The binder covers a mixed surface on the sulfur relay protein TusB from Gammaproteobacteria. Helices supply aromatic and aliphatic side chains, a loop and strand near the C-terminus offer backbone groups for hydrogen bonding, and charged residues lie among them.

Target sequence: MLHIISISSGHEVLFERIARGDVLLFIESAVLCLHKNSQAAQAILANNQQFEFHALQADLLARGLTADKIISGINIVDYQGFVTLTLTHKVIKTWS

The starting design is a 64-residue minibinder that meets this surface with two helices: QSEAEEEIEEYLRTIRLFVRSMVREYMRNGDVKMMETALGLFAKGAKKKLKKLFEMLAEEKENQ

A model of the two together, with the target as the first chain:
């Protein structure tokens, strides 16, 4: 399942509801949660060993989040990557 | 509401998020060619996804 995440809080509830091996795509202000020193990133890392993480490049660039500022293991995708994720996953859920 | 109808509703929310993201990026940098390319890719992808979702609806109607 693909989860598209535009919320910047409440990720603990999200992690309780998603299955091992699910794919997460962070967009808009939600990409700020991936900053290495954020409290949200620490919570994400504590709950994330079983998930695949993606972040939209445009939203990272708009916020000055270079790859060295975000937690490791995040796949950075452009708009083509966004479209591909929506095609390669049968079920999509949005969190907004 | 059926399973297929729920997935269509969720895909409509996905479309909204994608278009909003692209409009905002265009407003930030004015890159018309990037916007046109991304919209073209999105339109092709949406057509494919919607065809799959309509196939699910048709399958549900046959199983009534």
């Amino acid at each position: 399942m693909l989860h598209i995440i535009s919320i910047s809080s409440g990720h603990e509830v999200l992690f309780e509801r998603i299955a091992r091996g699910d794919v997460l795509l962070f967009i808009e202000s939600a990409v700020l949660c991936l900053h290495k020193n954020s409290q949200a990133a620490q919570a994400i890392l504590a709950n994330n060993q079983q998930f695949e993480f993606h972040a939209l490049q445009a939203d990272l660039l708009a916020r000055g989040l270079t790859a060295d500022k975000i937690i490791s293991g995040i796949n950075i995708v452009d708009y083509q990557g966004f479209v591909t994720l929506t095609l390669t996953h049968k079920v999509i859920k949005t969190w907004s | 509401q059926s399973e297929a109808e729920e997935e269509i509703e969720e895909y409509l929310r996905t479309i909204r998020l994608f278009v909003r993201s692209m409009v905002r990026e265009y407003m930030r940098n004015g890159d018309v060619k990037m916007m046109e390319t991304a919209l073209g890719l999105f339109a092709k992808g949406a057509k494919k996804k919607l065809k799959k979702l309509f196939e699910m609806l048709a399958e549900e109607k046959e199983n009534q």

All structures and binding effects described here are computed, and none has been measured. Each step is compared with the running best, initially the starting design, and its substitutions carry forward only if they improve on it.

Step 1 is K49Y, in binder helix 2, where the lysine hydrogen-bonds to the backbone of target H89 and K90. Predicted affinity is far lower. The variant cannot be placed reliably on the target. A rigid ring probably cannot stand in for a flexible chain that delivers a charged donor to this loop.

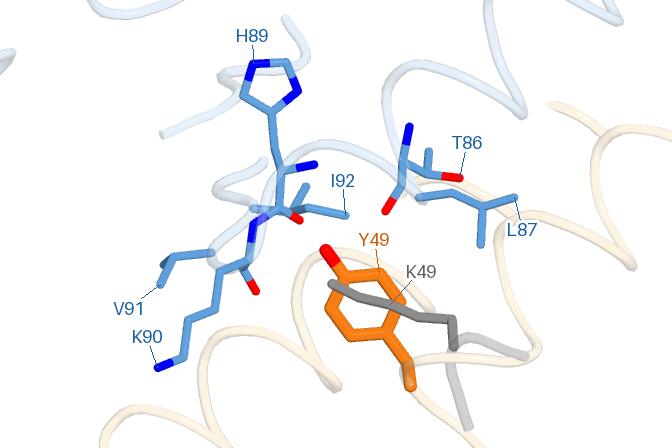
K49Y overlaid on the earlier pose, with the old side chain gray, the new one orange, and target residues including H89 and K90 blue. Only one of the repeated predictions is pictured each time, with dashes for its possible hydrogen bonds; the text counts only contacts that most of the models share.

Step 2, K48G, removes the neighboring side chain, which rests against target L87. The substitution is predicted to be harmless, though no gain. Glycine makes no lasting contact, suggesting that this lysine contributes little.

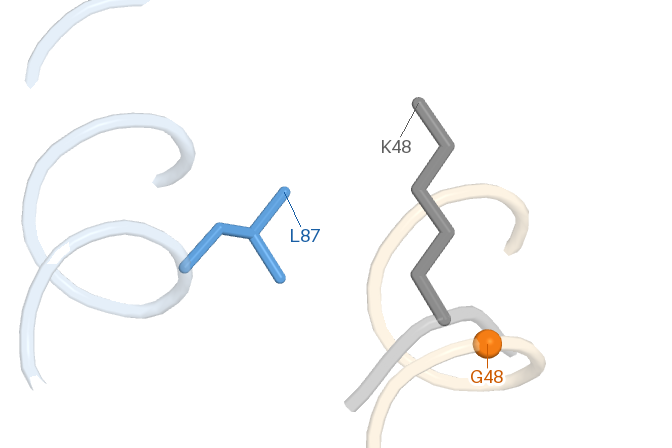
K48G beside target L87.

Step 3 combines R28H/K49R. Binder R28, in helix 1, lies against target A62, while K49 holds the target's loop backbone. The pair is predicted to be harmful. Arginine preserves the hydrogen bonds to target H89 and K90, but histidine loses hold of A62. Either that loss or the bulkier arginine could be responsible.

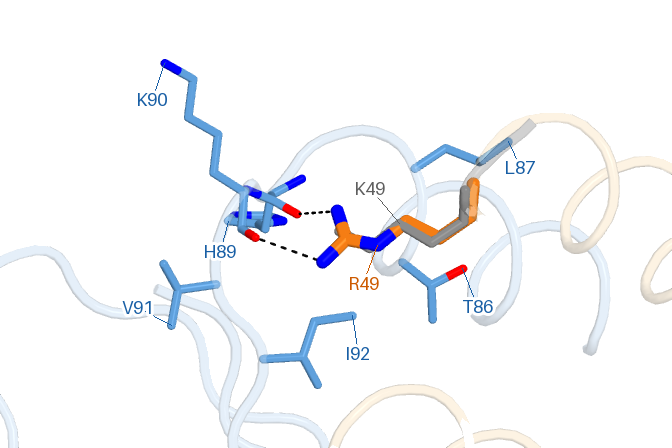
K49R near target H89 and K90.

Step 4 replaces the same loop-binding lysine through K49I. Predicted affinity falls sharply, and no dependable binding geometry emerges. The isoleucine side chain cannot donate a hydrogen bond, which supports the idea that this position needs a long, flexible donor.

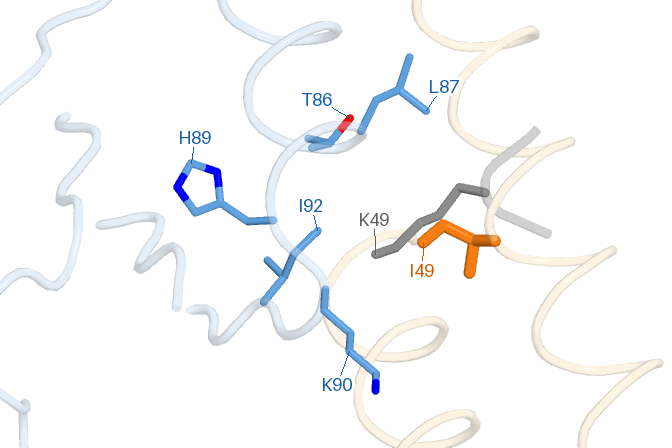
K49I overlaid on the earlier pose, near target H89 and K90.

Step 5, G45H, adds a side chain to helix 2 where glycine only grazes target V83 and L87. Predicted affinity is lower. Histidine does reach target L87, so the contacts alone do not explain the loss, although the ring may crowd a close approach between helices.

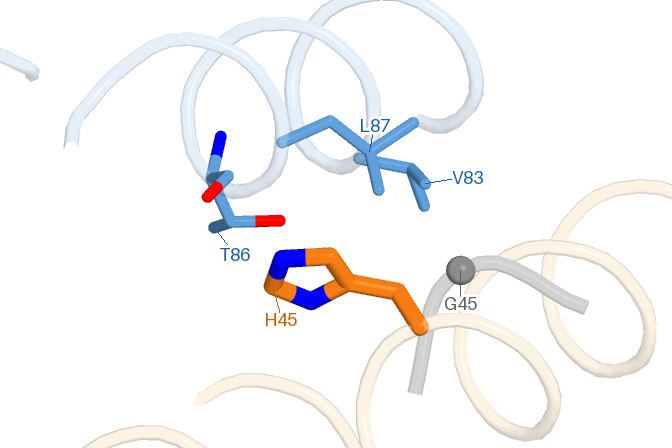
G45H with target V83, T86 and L87.

Step 6 is R20Y, at a helix 1 arginine that forms a salt bridge with target E28. This is predicted to be harmful. Tyrosine finds no stable partner, and the likely cost is the missing positive charge opposite the glutamate.

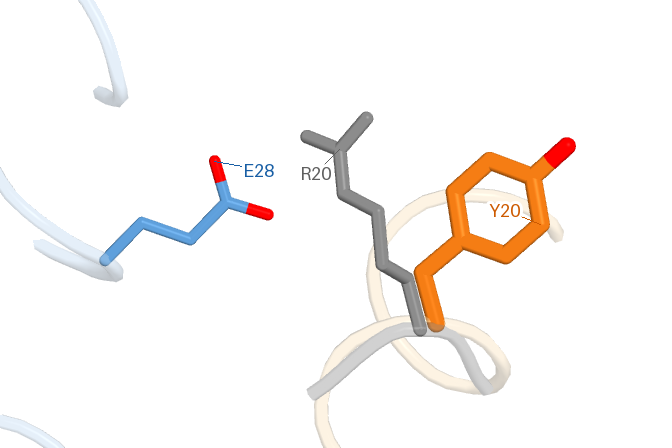
R20Y beside target E28.

In step 7, M22V shortens a helix 1 side chain that leans on target Y79. Predicted affinity is much higher, and the variant becomes the running best. Valine keeps the contact, and binder S21 now also packs against Y79. A compact side chain may let the helix settle around the ring, with less flexibility to lose on binding than methionine.

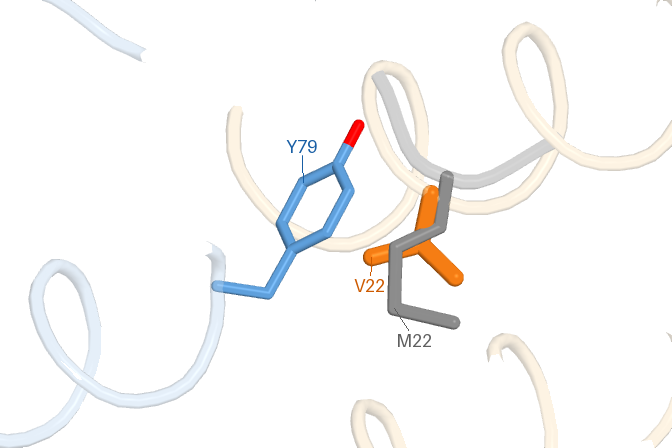
M22V against target Y79.

Step 8 is S21Q/G45W. Binder S21 hydrogen-bonds to target Y79 and nestles against it, while G45 just brushes target L87. Together they lower predicted affinity. The binder adopts a different pose, with Q21 bonding to the backbone of target H89 and K90, and W45 contacting target Y79, Q80 and V83 and hydrogen-bonding to Q80. The added bulk probably does not fit the original arrangement, though neither substitution can be blamed alone.

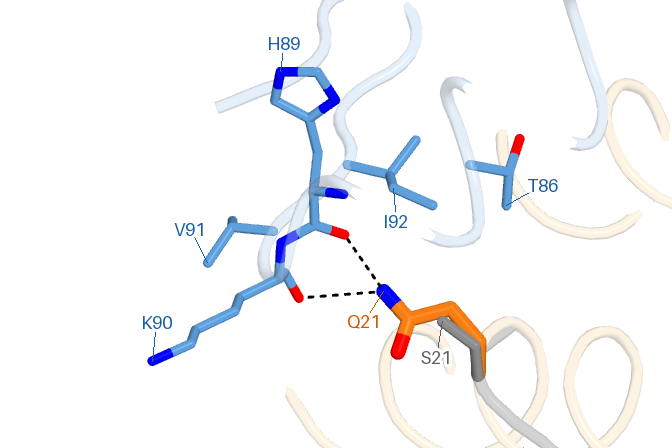
S21Q near target H89 and K90, with the old binder overlaid on the new pose.

Step 9, E7Q, neutralizes a glutamate early in helix 1 that scarcely reaches target K90 and V91. It is predicted to be helpful and joins M22V in the running best. Glutamine lies against target V91 and hydrogen-bonds to the backbone of I92, plausibly because an amide can donate to a carbonyl where a carboxylate cannot. Binder E10 gains a salt bridge with target K93, and binder K49 a bond to the backbone of target T86. Meanwhile, binder Y11 and E25 lose their packing against target I92 and Y79, respectively.

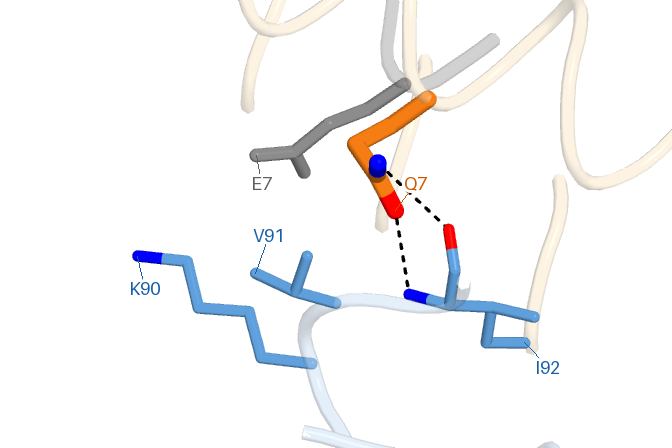
E7Q with target K90, V91 and I92.

Step 10 makes E25D/L41E, where the helix 1 glutamate touches target A58 and the helix 2 leucine touches target Q80. Predicted affinity is essentially unchanged. Binder E41 still meets Q80, and D25 packs against target Y79 and hydrogen-bonds to it, while binder S21 loses its side-chain bond to that tyrosine. One bond seems to be traded for another.

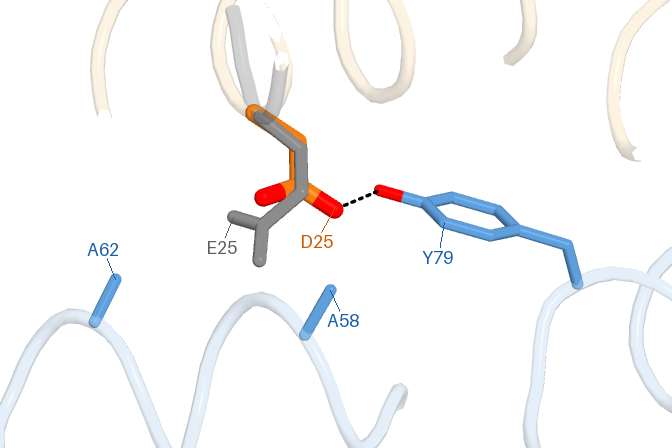
E25D, from E25D/L41E, with target A58, A62 and Y79.

Step 11 takes E25D alone, again shortening the side chain beside target A58. The predicted effect is neutral. The same exchange of hydrogen bonds occurs at target Y79, and comparison with step 10 implies that L41E also matters little.

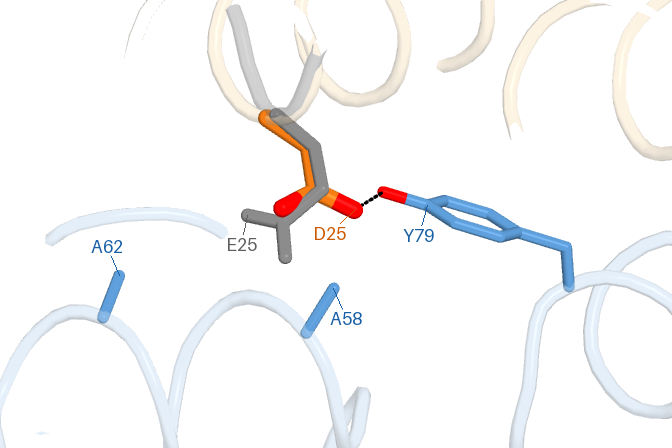
E25D alone, with target A58, A62 and Y79.

Step 12, L17A, trims a helix 1 leucine that sits against target I27 and T94. It is predicted to be harmless, and the running best stands. Alanine only skims target I27 and E28. Binder T14 gains contact with target F82, binder S21 moves its side-chain bond from target Y79 to D59, and binder E25 leaves target A58 to bond with Y79. These adjustments may offset the lost packing.

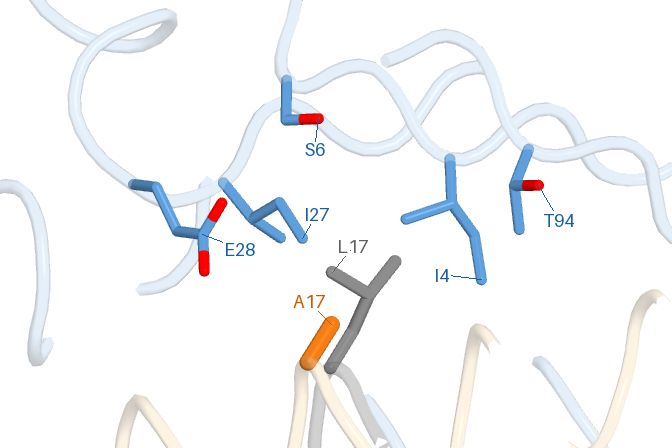
L17A among target I27, E28 and T94.

Step 13, Q7A, removes the amide that engages target V91 and the I92 backbone. Predicted affinity stays about level. Alanine has no persistent contact, and the salt bridge from binder E10 to target K93 disappears, while binder K48 settles against target L87. This tempers the reading of step 9: shedding the glutamate's charge may matter more than gaining glutamine's hydrogen bond.

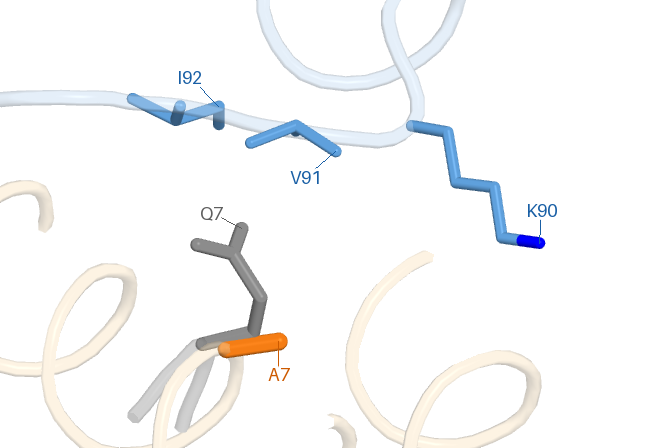
Q7A with target K90, V91 and I92.

Step 14 is R13E/L17V, at helix 1 residues that both touch target T94, the leucine also meeting I27. The combination is predicted to be harmful. Both new residues retain T94, and binder E13 and R16 hydrogen-bond to target S96. However, the I27 contact goes, binder Q7 releases target V91 and I92, and binder T14 leaves target I4. The helix may be drawn toward S96 at the expense of other contacts. The tolerance of L17A casts suspicion on the charge reversal, but valine is not tested alone.

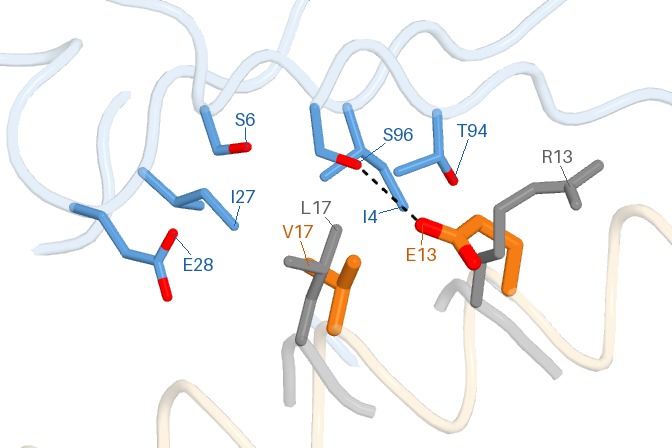
R13E/L17V with target I4, I27, T94 and S96.

Step 15, R24L, replaces another helix 1 arginine paired with target E28. Predicted affinity hardly moves. Leucine makes no sustained contact, so this salt bridge appears dispensable, perhaps because binder R20 still serves the same glutamate.

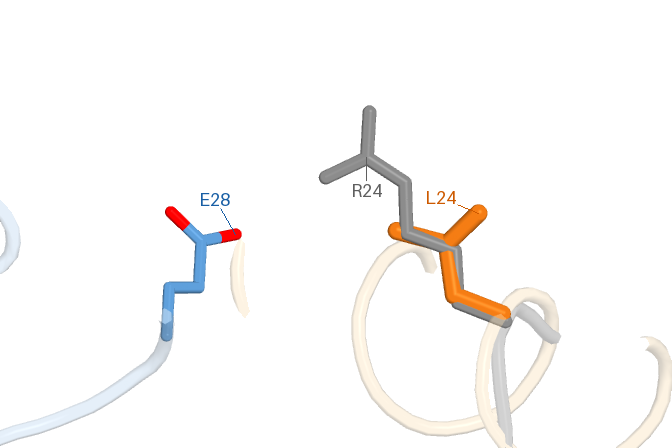
R24L beside target E28.

Step 16 introduces S21F/L41N, changing the serine bonded to target Y79 and the leucine against target Q80. Predicted affinity is far lower, and the complex has no trustworthy geometry. Since binder position 41 tolerates glutamate, crowding by phenylalanine at 21 is the likelier cause, although asparagine may contribute.

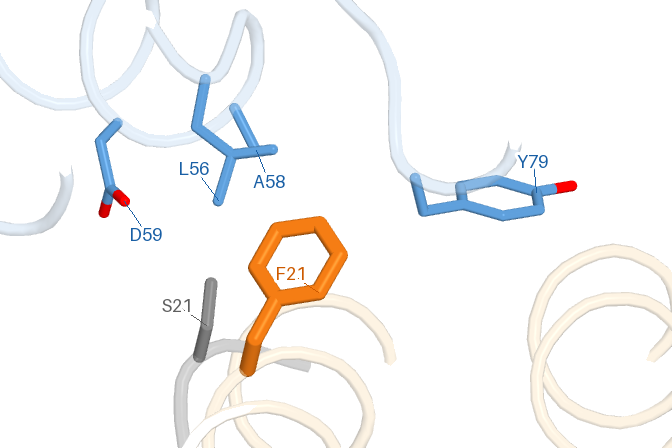
S21F among target L56, A58, D59 and Y79.

Step 17, M56E, alters a helix 2 methionine in glancing contact with target K90. The substitution is predicted to be neutral. Glutamate is equally peripheral, and an opposite charge probably offers little when no salt bridge forms.

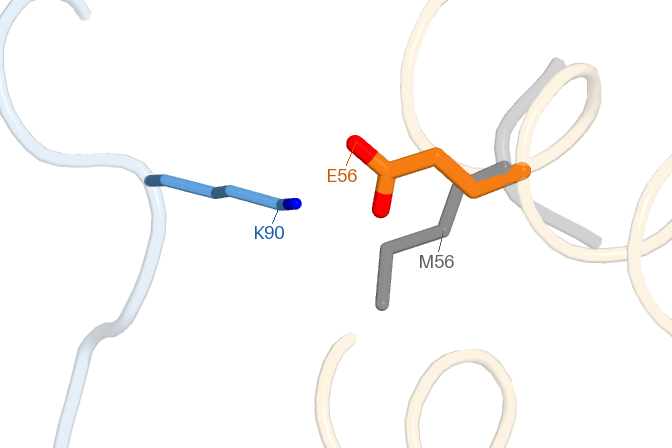
M56E near target K90.

Step 18 is F42L/K48I in helix 2, where phenylalanine presses on target V83 and lysine now only grazes target L87. The pair is predicted to be helpful, and both enter the running best. Isoleucine packs against L87, leucine lightly touches V83, and binder T14 gains contact with target F82. A better hydrophobic match to L87 is plausible, as is closer seating without the ring, but the two effects are not separated.

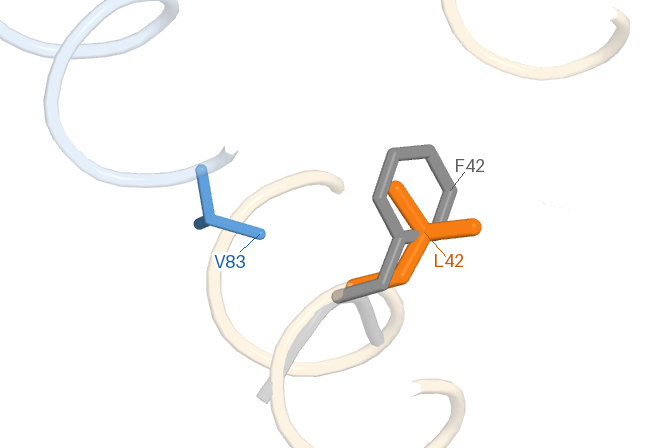
F42L beside target V83.

Step 19, L42D, replaces the leucine that brushes target V83. It is predicted to be very harmful, with no reliable placement of the binder. Aspartate probably puts charge into a nonpolar environment and may also destabilize the helix, so even a light contact can mark a sensitive position.

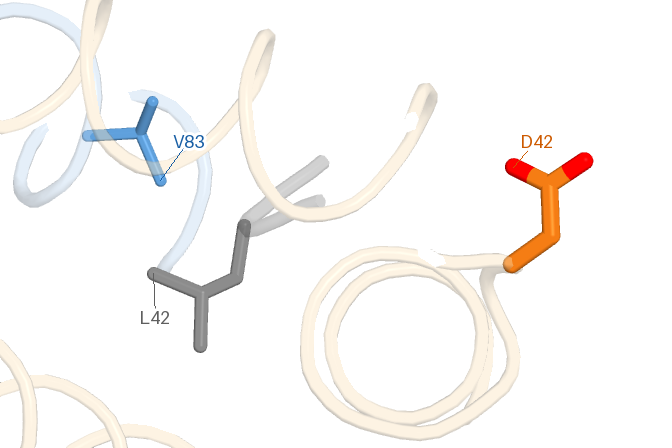
L42D overlaid on the earlier pose, beside target V83.

The best design overall carries E7Q/M22V/F42L/K48I and has a confidently modelled interface, with predicted affinity far above that of the start: QSEAEEQIEEYLRTIRLFVRSVVREYMRNGDVKMMETALGLLAKGAKIKLKKLFEMLAEEKENQ

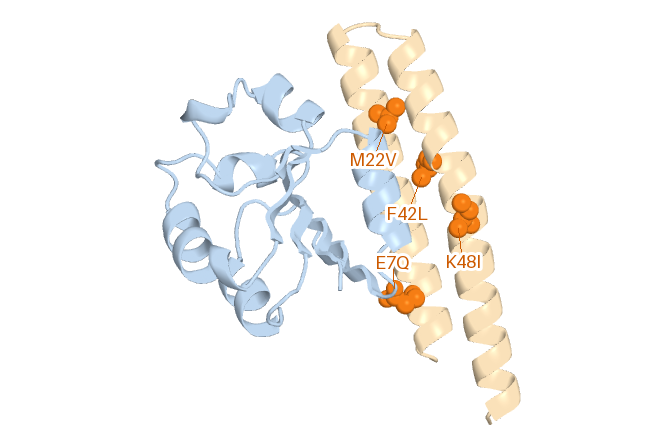
The final complex, with the target pale blue, the binder pale orange, and the side chains that differ from the start as orange spheres.

The predictions favor a binder that fits closely around target Y79 and the nearby F82, V83 and L87. That means a compact valine at binder position 22, small residues at 21 and 45, and nonpolar side chains at 42 and 48, where leucine and isoleucine do well together. Binder F18 also covers this patch, though it is never varied.

Among the polar contacts, the predictions favor binder K49 for the backbone around target H89, binder R20 opposite target E28, and an uncharged residue at binder position 7. Binder positions 17, 24, 25, 41 and 56 each tolerate at least one replacement. The changes to avoid are bulk at 21 or 45, an acid at 42, an aromatic or branched hydrophobic residue at 49, and loss of the positive charge at 20.